# Fitting a minibinder to ribosomal protein uL13

The surface this binder covers on uL13, a large ribosomal subunit protein from Aquifex aeolicus, has two parts: an aromatic strand with its adjoining loop, and a largely helical patch rich in lysine and arginine. The 94-residue minibinder pairs one of its strands with the first and lays other strands and loops across the second.

Target: MKTYRIKPEEVERKWWVVDATGKTLGRLASEIAKILRGKHKPYYQPDVDCGDFVIVINAEKIRVTGKKLEQKKYYWHSRYPGGLKERTLKWMLENKPEEVIRLAVKRMLPKNRLGHRMLKKLKVYRGPEHPHQAQKPQPLEVKA

Starting binder: GKYFNVPLLVLPPGEDDDDEKEYFSISVEISKGSLLVKATLEGEDGTRPLEFLAKKGMTDDEVITVVVRKFIEMLYPDNPDEAEYFFVVDEVDQ

Modelled complex:
């Protein structure tokens, strides 16, 4: 079993869907990162993208704990004049909840080009609907 | 020196689709005894180094904002203001 090294084109990729409602950001991001990396698979190898696709719905309903809502800061450059803006996590959850989840997951992936490819398999939606029904995504169980 | 990780998400100029977002990792070292700043941008297409002298009196966040801007200008020299981007600043424990 240990002698076989899977090639990227041989990896079978599933699609998973998770509802962010009521889940804590850190816990959800950690589970998503595991699936994107493929750590749930018996043939996992750190130098090959063995991961699956993950769909997150209801991103706006993600829960954060403690005083992070006012203390955690994000920096955002819009295309409007005025340059770079500093935003609280509270503001980000109200206006850009998808980016909150993407950044949280990104911090838990490898900081190389393989990790950047893994992140592209994450599809995040603010509301309850997504356009990937044809992929027959399976529910991903994440404890709150 | 002080060390920072700066995860960066970019929507390139002219793109409106979330699927077109680019992802980068920035590492920053700010020297304690001088104004020297060293940084590396890592993306899917490879790495880019950056080195410059900060201005006296800049806070760490101000320095990192300049680092990010310089990398955005390297990536999109013709229209850097037309990119949308998000980042956070994570100090790395010594």
């Amino acid at each position: 079993m240990k002698t076989y090294r899977i090639k990227p084109e041989e990896v079978e990729r599933k699609w998973w869907v998770v509802d962010a409602t009521g889940k804590t950001l850190g816990r959800l991001a950690s589970e998503i990162a595991k699936i994107l990396r493929g750590k749930h698979k018996p043939y996992y190898q750190p130098d090959v993208d063995c991961g699956d696709f993950v769909i997150v719905i209801n991103a706006e309903k993600i829960r954060v704990t403690g005083k992070k809502l006012e203390q955690k800061k994000y920096y955002w450059h819009s295309r409007y004049p005025g340059g770079l803006k500093e935003r609280t996590l509270k503001w980000m959850l109200e206006n850009k909840p998808e980016e909150v989840i993407r950044l949280a997951v990104k911090r838990m992936l490898p900081k190389n080009r393989l990790g950047h490819r893994m992140l592209k398999k994450l599809k995040v939606y603010r509301g309850p609907e997504h356009p990937h029904q044809a992929q027959k995504p399976q529910p991903l169980e994440v404890k709150a | 020196g002080k060390y920072f990780n700066v995860p960066l998400l970019v929507l390139p100029p002219g793109e409106d689709d979330d699927d077109e977002k680019e992802y980068f990792s920035i590492s920053v070292e700010i020297s304690k005894g001088s104004l020297l700043v060293k940084a590396t941008l890592e993306g899917e297409d490879g790495t880019r180094p950056l080195e410059f002298l900060a201005k006296k009196g800049m806070t760490d966040d101000e320095v990192i904002t300049v680092v990010v801007r310089k990398f955005i200008e390297m990536l999109y020299p013709d229209n850097p203001d037309e990119a949308e981007y998000f980042f956070v600043v994570d100090e790395v424990d010594q």

All structures here, and all verdicts on binding, are computed rather than measured.

## Trial 1

Problem: What do D to R at position 18, F to Q at position 24 and F to I at position 87 do to the binder's affinity?

Solution: They lower predicted affinity sharply. Binder residue 18 trades a salt bridge with target R102 for a place near the like-charged target K96. Binder I87 keeps its backbone bond to target Y75 but loses target L84. Repulsion and thinner packing may both contribute.

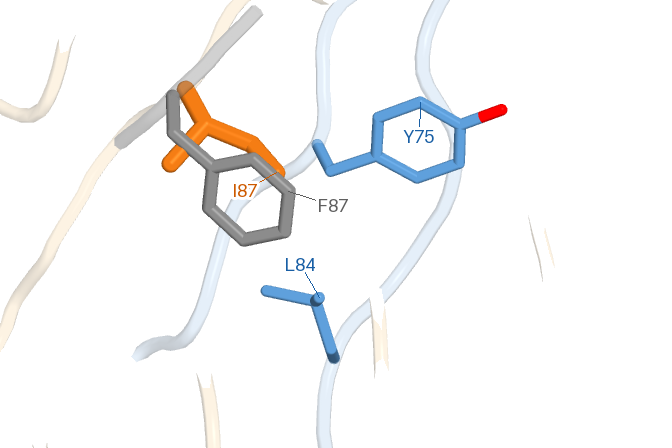
F to I at position 87 beside target Y75 and L84, with the old side chain gray, the new one orange and target residues blue. The close-ups each come from a single predicted structure, whose polar contacts are dashed; only those that persist from model to model count as bonds in the text.

## Trial 2

Problem: Could you tell me whether E to K at position 15 and F to Y at position 24 improve affinity?

Solution: No, predicted affinity is steady, and the starting design stays. The two positions keep their backbone hydrogen bonds to target R79 and K106 respectively, which may explain the tolerance.

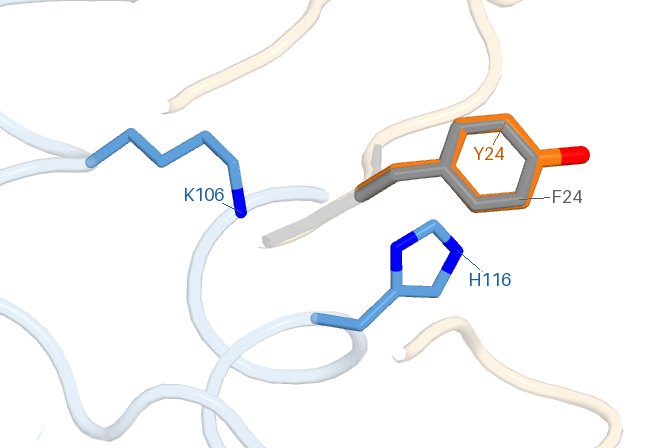
F to Y at position 24, with target K106 and H116.

## Trial 3

Problem: How do F to Q at position 24 and E to R at position 44 change binding?

Solution: They badly erode modelled binding. Binder Q24 keeps its backbone bond, but R44 gives up salt bridges with target R117 and K120 and rests against target H116. Arginine probably suits this positive patch poorly.

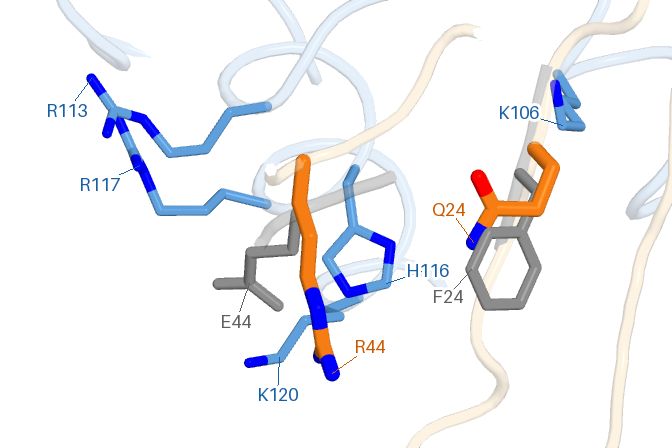
E to R at position 44 and F to Q at position 24, with target K106, R113, H116, R117 and K120.

## Trial 4

Problem: Do E to S at position 44, A to T at position 83 and D to Y at position 90 strengthen, weaken or preserve binding?

Solution: They weaken it greatly, by this prediction. Removing both acids costs salt bridges with target R107, R117 and K120, a plausible cause. Binder T83 keeps the backbone bond to target H77.

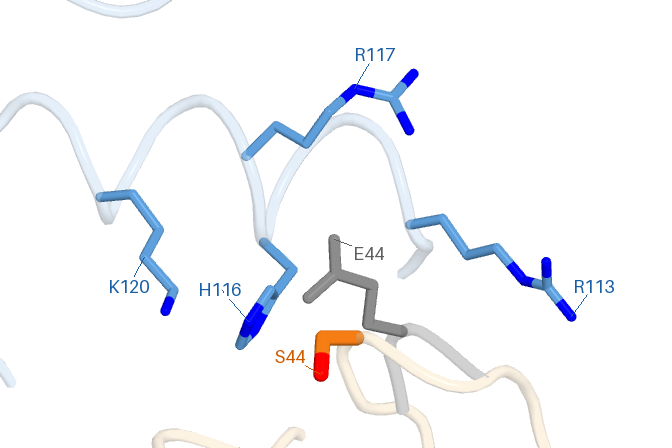
E to S at position 44, with target R113, H116, R117 and K120.

## Trial 5

Problem: Does a variant with D to Q at position 18, E to Q at position 82 and Y to S at position 85 at least match the best design so far?

Solution: No, it is predicted to fall far short, with no reliable placement on the target. Binder Y85 normally lies against target H77, and serine lacks its ring, but the new contacts are unknown.

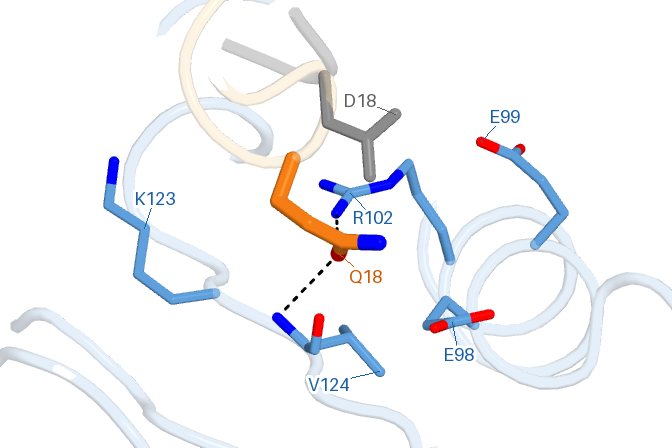
D to Q at position 18, with target E99, R102 and K123.

## Trial 6

Problem: Is binding diminished by F to L at position 24 and E to R at position 84?

Solution: Yes, predicted binding is greatly diminished, and the binder's position becomes uncertain. Binder E84 forms a hydrogen bond with target W76 and a salt bridge with target K96. Arginine might repel that lysine instead.

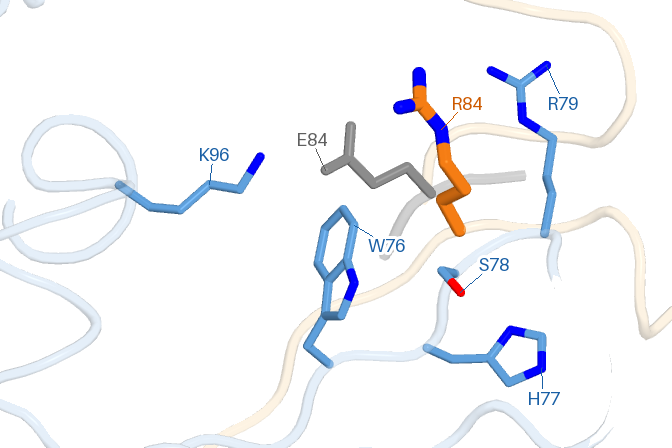
E to R at position 84, with target W76, R79 and K96.

## Trial 7

Problem: What do K to H at position 21, T to H at position 65 and F to L at position 87 do to affinity?

Solution: They raise predicted affinity greatly, and all three are carried forward. Binder K21 pairs with target E99 but sits near the positive target R102. H21, probably neutral, hydrogen-bonds to the glutamate and nestles against both, perhaps easing repulsion. Binder H65 adds contact with target Y75, while L87 retains target Y75 and L84. No single mutation can claim the gain.

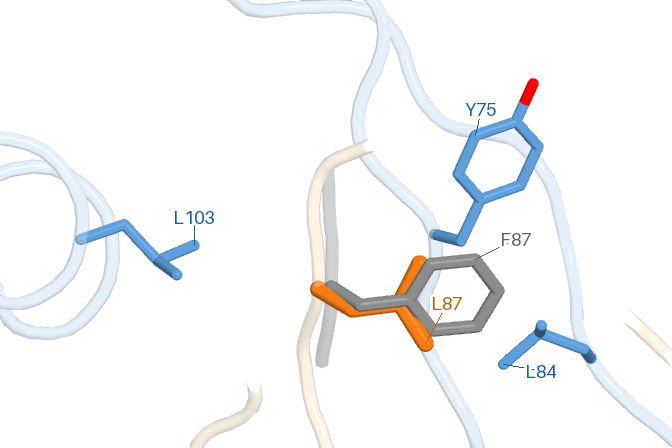
F to L at position 87, with target Y75, L84 and L103.

## Trial 8

Problem: Do H to M at position 65, E to Y at position 82 and L to Y at position 87 improve affinity?

Solution: No, computed affinity drops steeply, and no trustworthy arrangement emerges. Binder H65 and L87 both lean on target Y75 and L84, so replacing them together may spoil that fit.

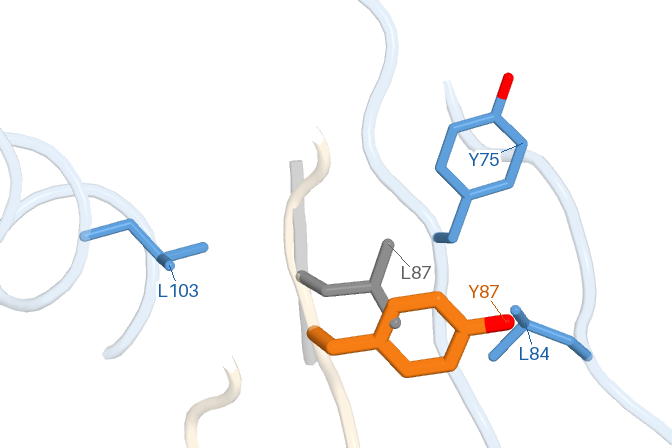
L to Y at position 87, overlaid on the earlier design's pose, with target Y75, L84 and L103.

## Trial 9

Problem: How do D to N at position 17 and R to T at position 69 change binding?

Solution: They boost predicted binding, and both are kept. Binder R69 only grazes target H77, and neither new residue touches the target consistently. Binder H21 gains a hydrogen bond to target R102, but the mutated residues' own contacts don't explain the improvement.

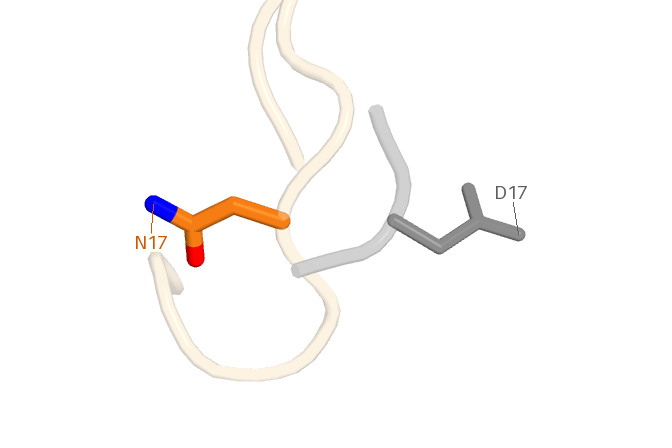
D to N at position 17, with the old binder overlaid on the new pose and no target residue near enough to draw.

## Trial 10

Problem: What is your best estimate for binding after Y to F at position 23 and E to D at position 44?

Solution: Modelled binding is preserved, and neither mutation is kept. Binder F23 still meets target H116, L119 and K120, suggesting the hydroxyl is dispensable. Binder D44 stays acidic, exchanging a backbone bond to target R113 for a salt bridge with target K120.

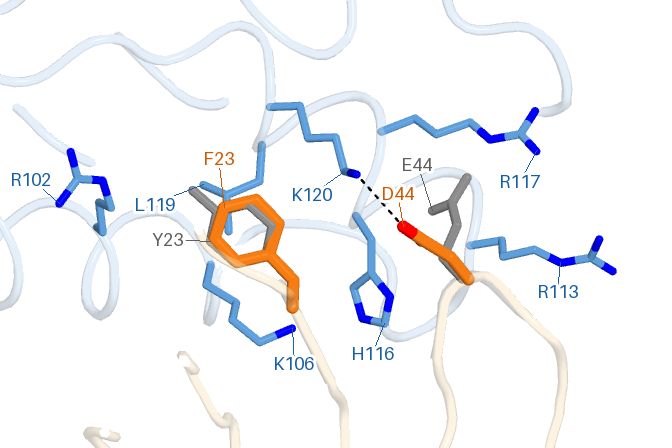
Y to F at position 23 and E to D at position 44, with target R113, H116, L119 and K120.

## Trial 11

Problem: With P to E at position 7 and L to N at position 9, is the binder at least as good as the best design so far?

Solution: No, its predicted binding falls far short. Binder L9 fits against target E99, R102 and L103, whereas N9 hydrogen-bonds to target K106. Binder E7 leaves that lysine and just brushes target R107. Lost nonpolar packing is a likely cost.

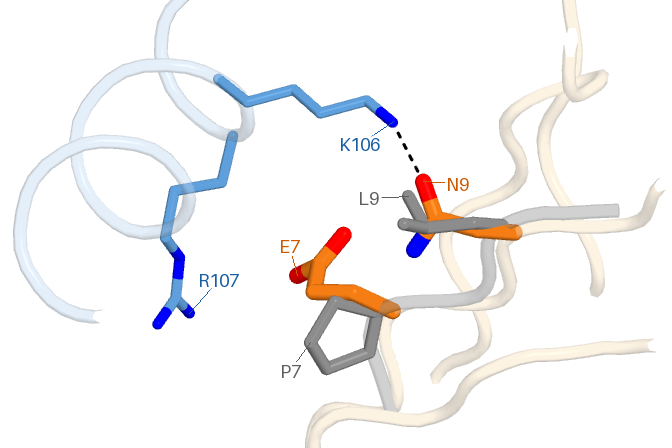
L to N at position 9 and P to E at position 7, with target K106 and R107 and the old binder overlaid on the new pose.

## Trial 12

Problem: Is binding diminished by P to E at position 7, P to D at position 13 and D to S at position 81?

Solution: Yes, markedly in the prediction, although binder E7 gains salt bridges with target K106 and K111. Binder residue 81 loses its backbone bond to target Y80 and its contact with target P81. Removing two prolines may also loosen the binder.

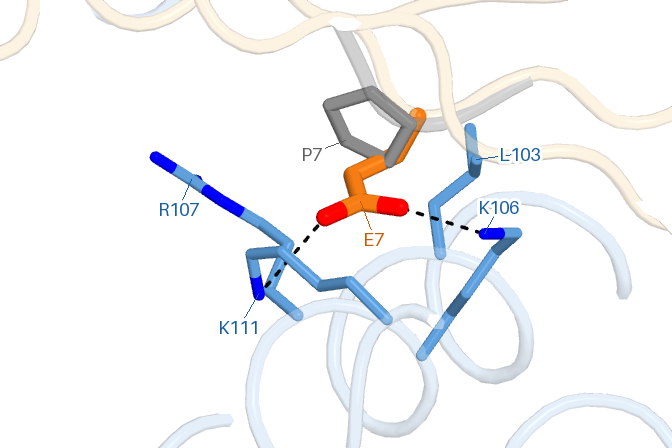
P to E at position 7, with target K106, R107 and K111.

## Trial 13

Problem: What do L to Q at position 8, G to W at position 46 and F to T at position 86 do to affinity?

Solution: They lower predicted affinity drastically, leaving no dependable model of the complex. Binder L8 and G46 hardly reach the target, but F86 sits among target W76, M92, K96 and E99. Threonine may be too small to replace it.

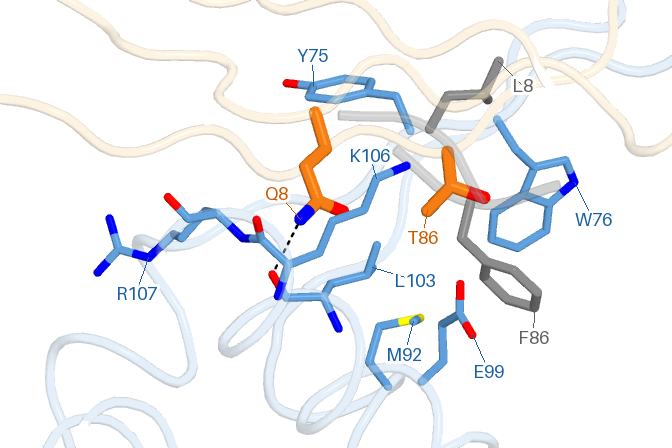
F to T at position 86 and L to Q at position 8, with target W76, M92, E99 and K106.

## Trial 14

Problem: Would E to V at position 42 and H to A at position 65 improve affinity?

Solution: No, computed affinity holds steady, and neither is adopted. Binder V42 maintains contact with target N112. Binder A65 loses target Y75 and only skims target L84, suggesting that histidine's packing here is not essential.

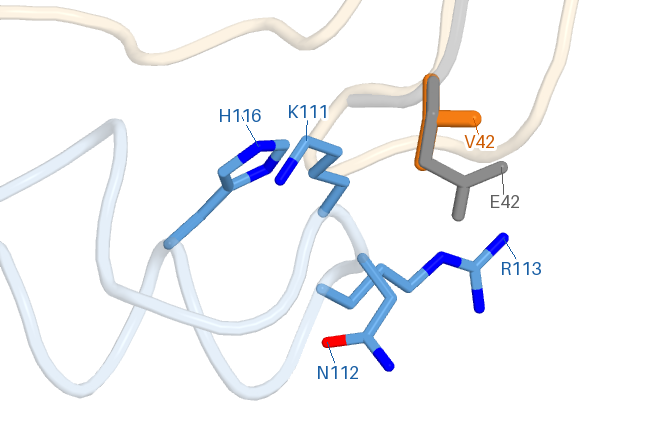
E to V at position 42, with target K111, N112 and R113.

## Trial 15

Problem: How do H to K at position 21, A to S at position 83 and L to F at position 87 change binding?

Solution: They severely erode predicted binding. Binder K21 regains its salt bridge with target E99 but again brings positive charge near target R102. Binder S83 and F87 keep their predecessors' contacts, so repulsion is a plausible, unproven cause.

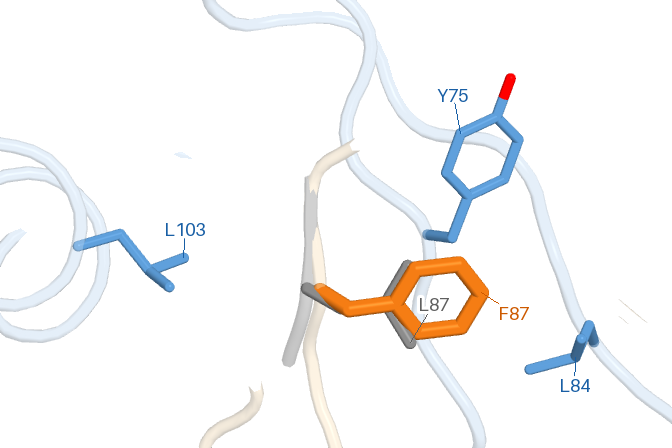
L to F at position 87, with target Y75, L84 and L103.

## Trial 16

Problem: Do L to E at position 11 and S to N at position 25 strengthen, weaken or preserve binding?

Solution: They are expected to weaken it greatly. Binder E11 gains a salt bridge with target R79 but approaches the negative target E99. Binder N25 loses serine's hydrogen bonds to target K106 and H116, perhaps because it is bulkier.

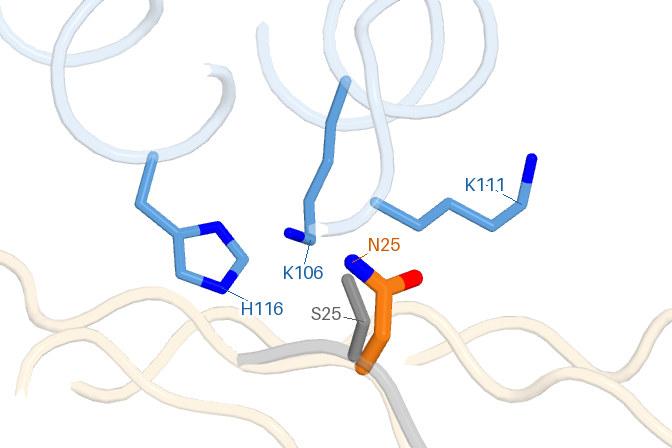
S to N at position 25, with target K106, K111 and H116.

## What this target wants

The best design overall comes from trial 9 and carries N17, H21, H65, T69 and L87. It is predicted to bind far better than the start, with a confidently modelled interface.

Final binder: GKYFNVPLLVLPPGEDNDDEHEYFSISVEISKGSLLVKATLEGEDGTRPLEFLAKKGMTDDEVIHVVVTKFIEMLYPDNPDEAEYFLVVDEVDQ

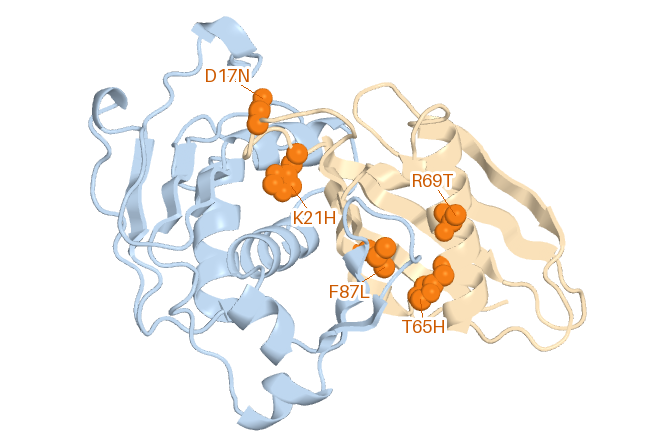
The final complex, with the target pale blue, the binder pale orange and side chains that differ from the start as orange spheres.

Because mutations come in groups, preferences at single positions are inferences. Along the target's aromatic strand, the predictions favor backbone pairing supported by an acid at binder position 84, aromatic rings at 85 and 86, and leucine at 87. Against the helical patch, they favor a binder with proline at 7, a nonpolar side chain at 9, histidine at 21, an aromatic ring at 23, serine at 25 and acids at 44 and 90.

The predictions discourage positive charge at binder positions 18, 21, 44 and 84, and small polar replacements for the packing residues at 9, 85 and 86. Adding acids to complement this basic target is no guarantee either: variants with glutamate at binder position 7 or 11 fare much worse, even when new salt bridges form.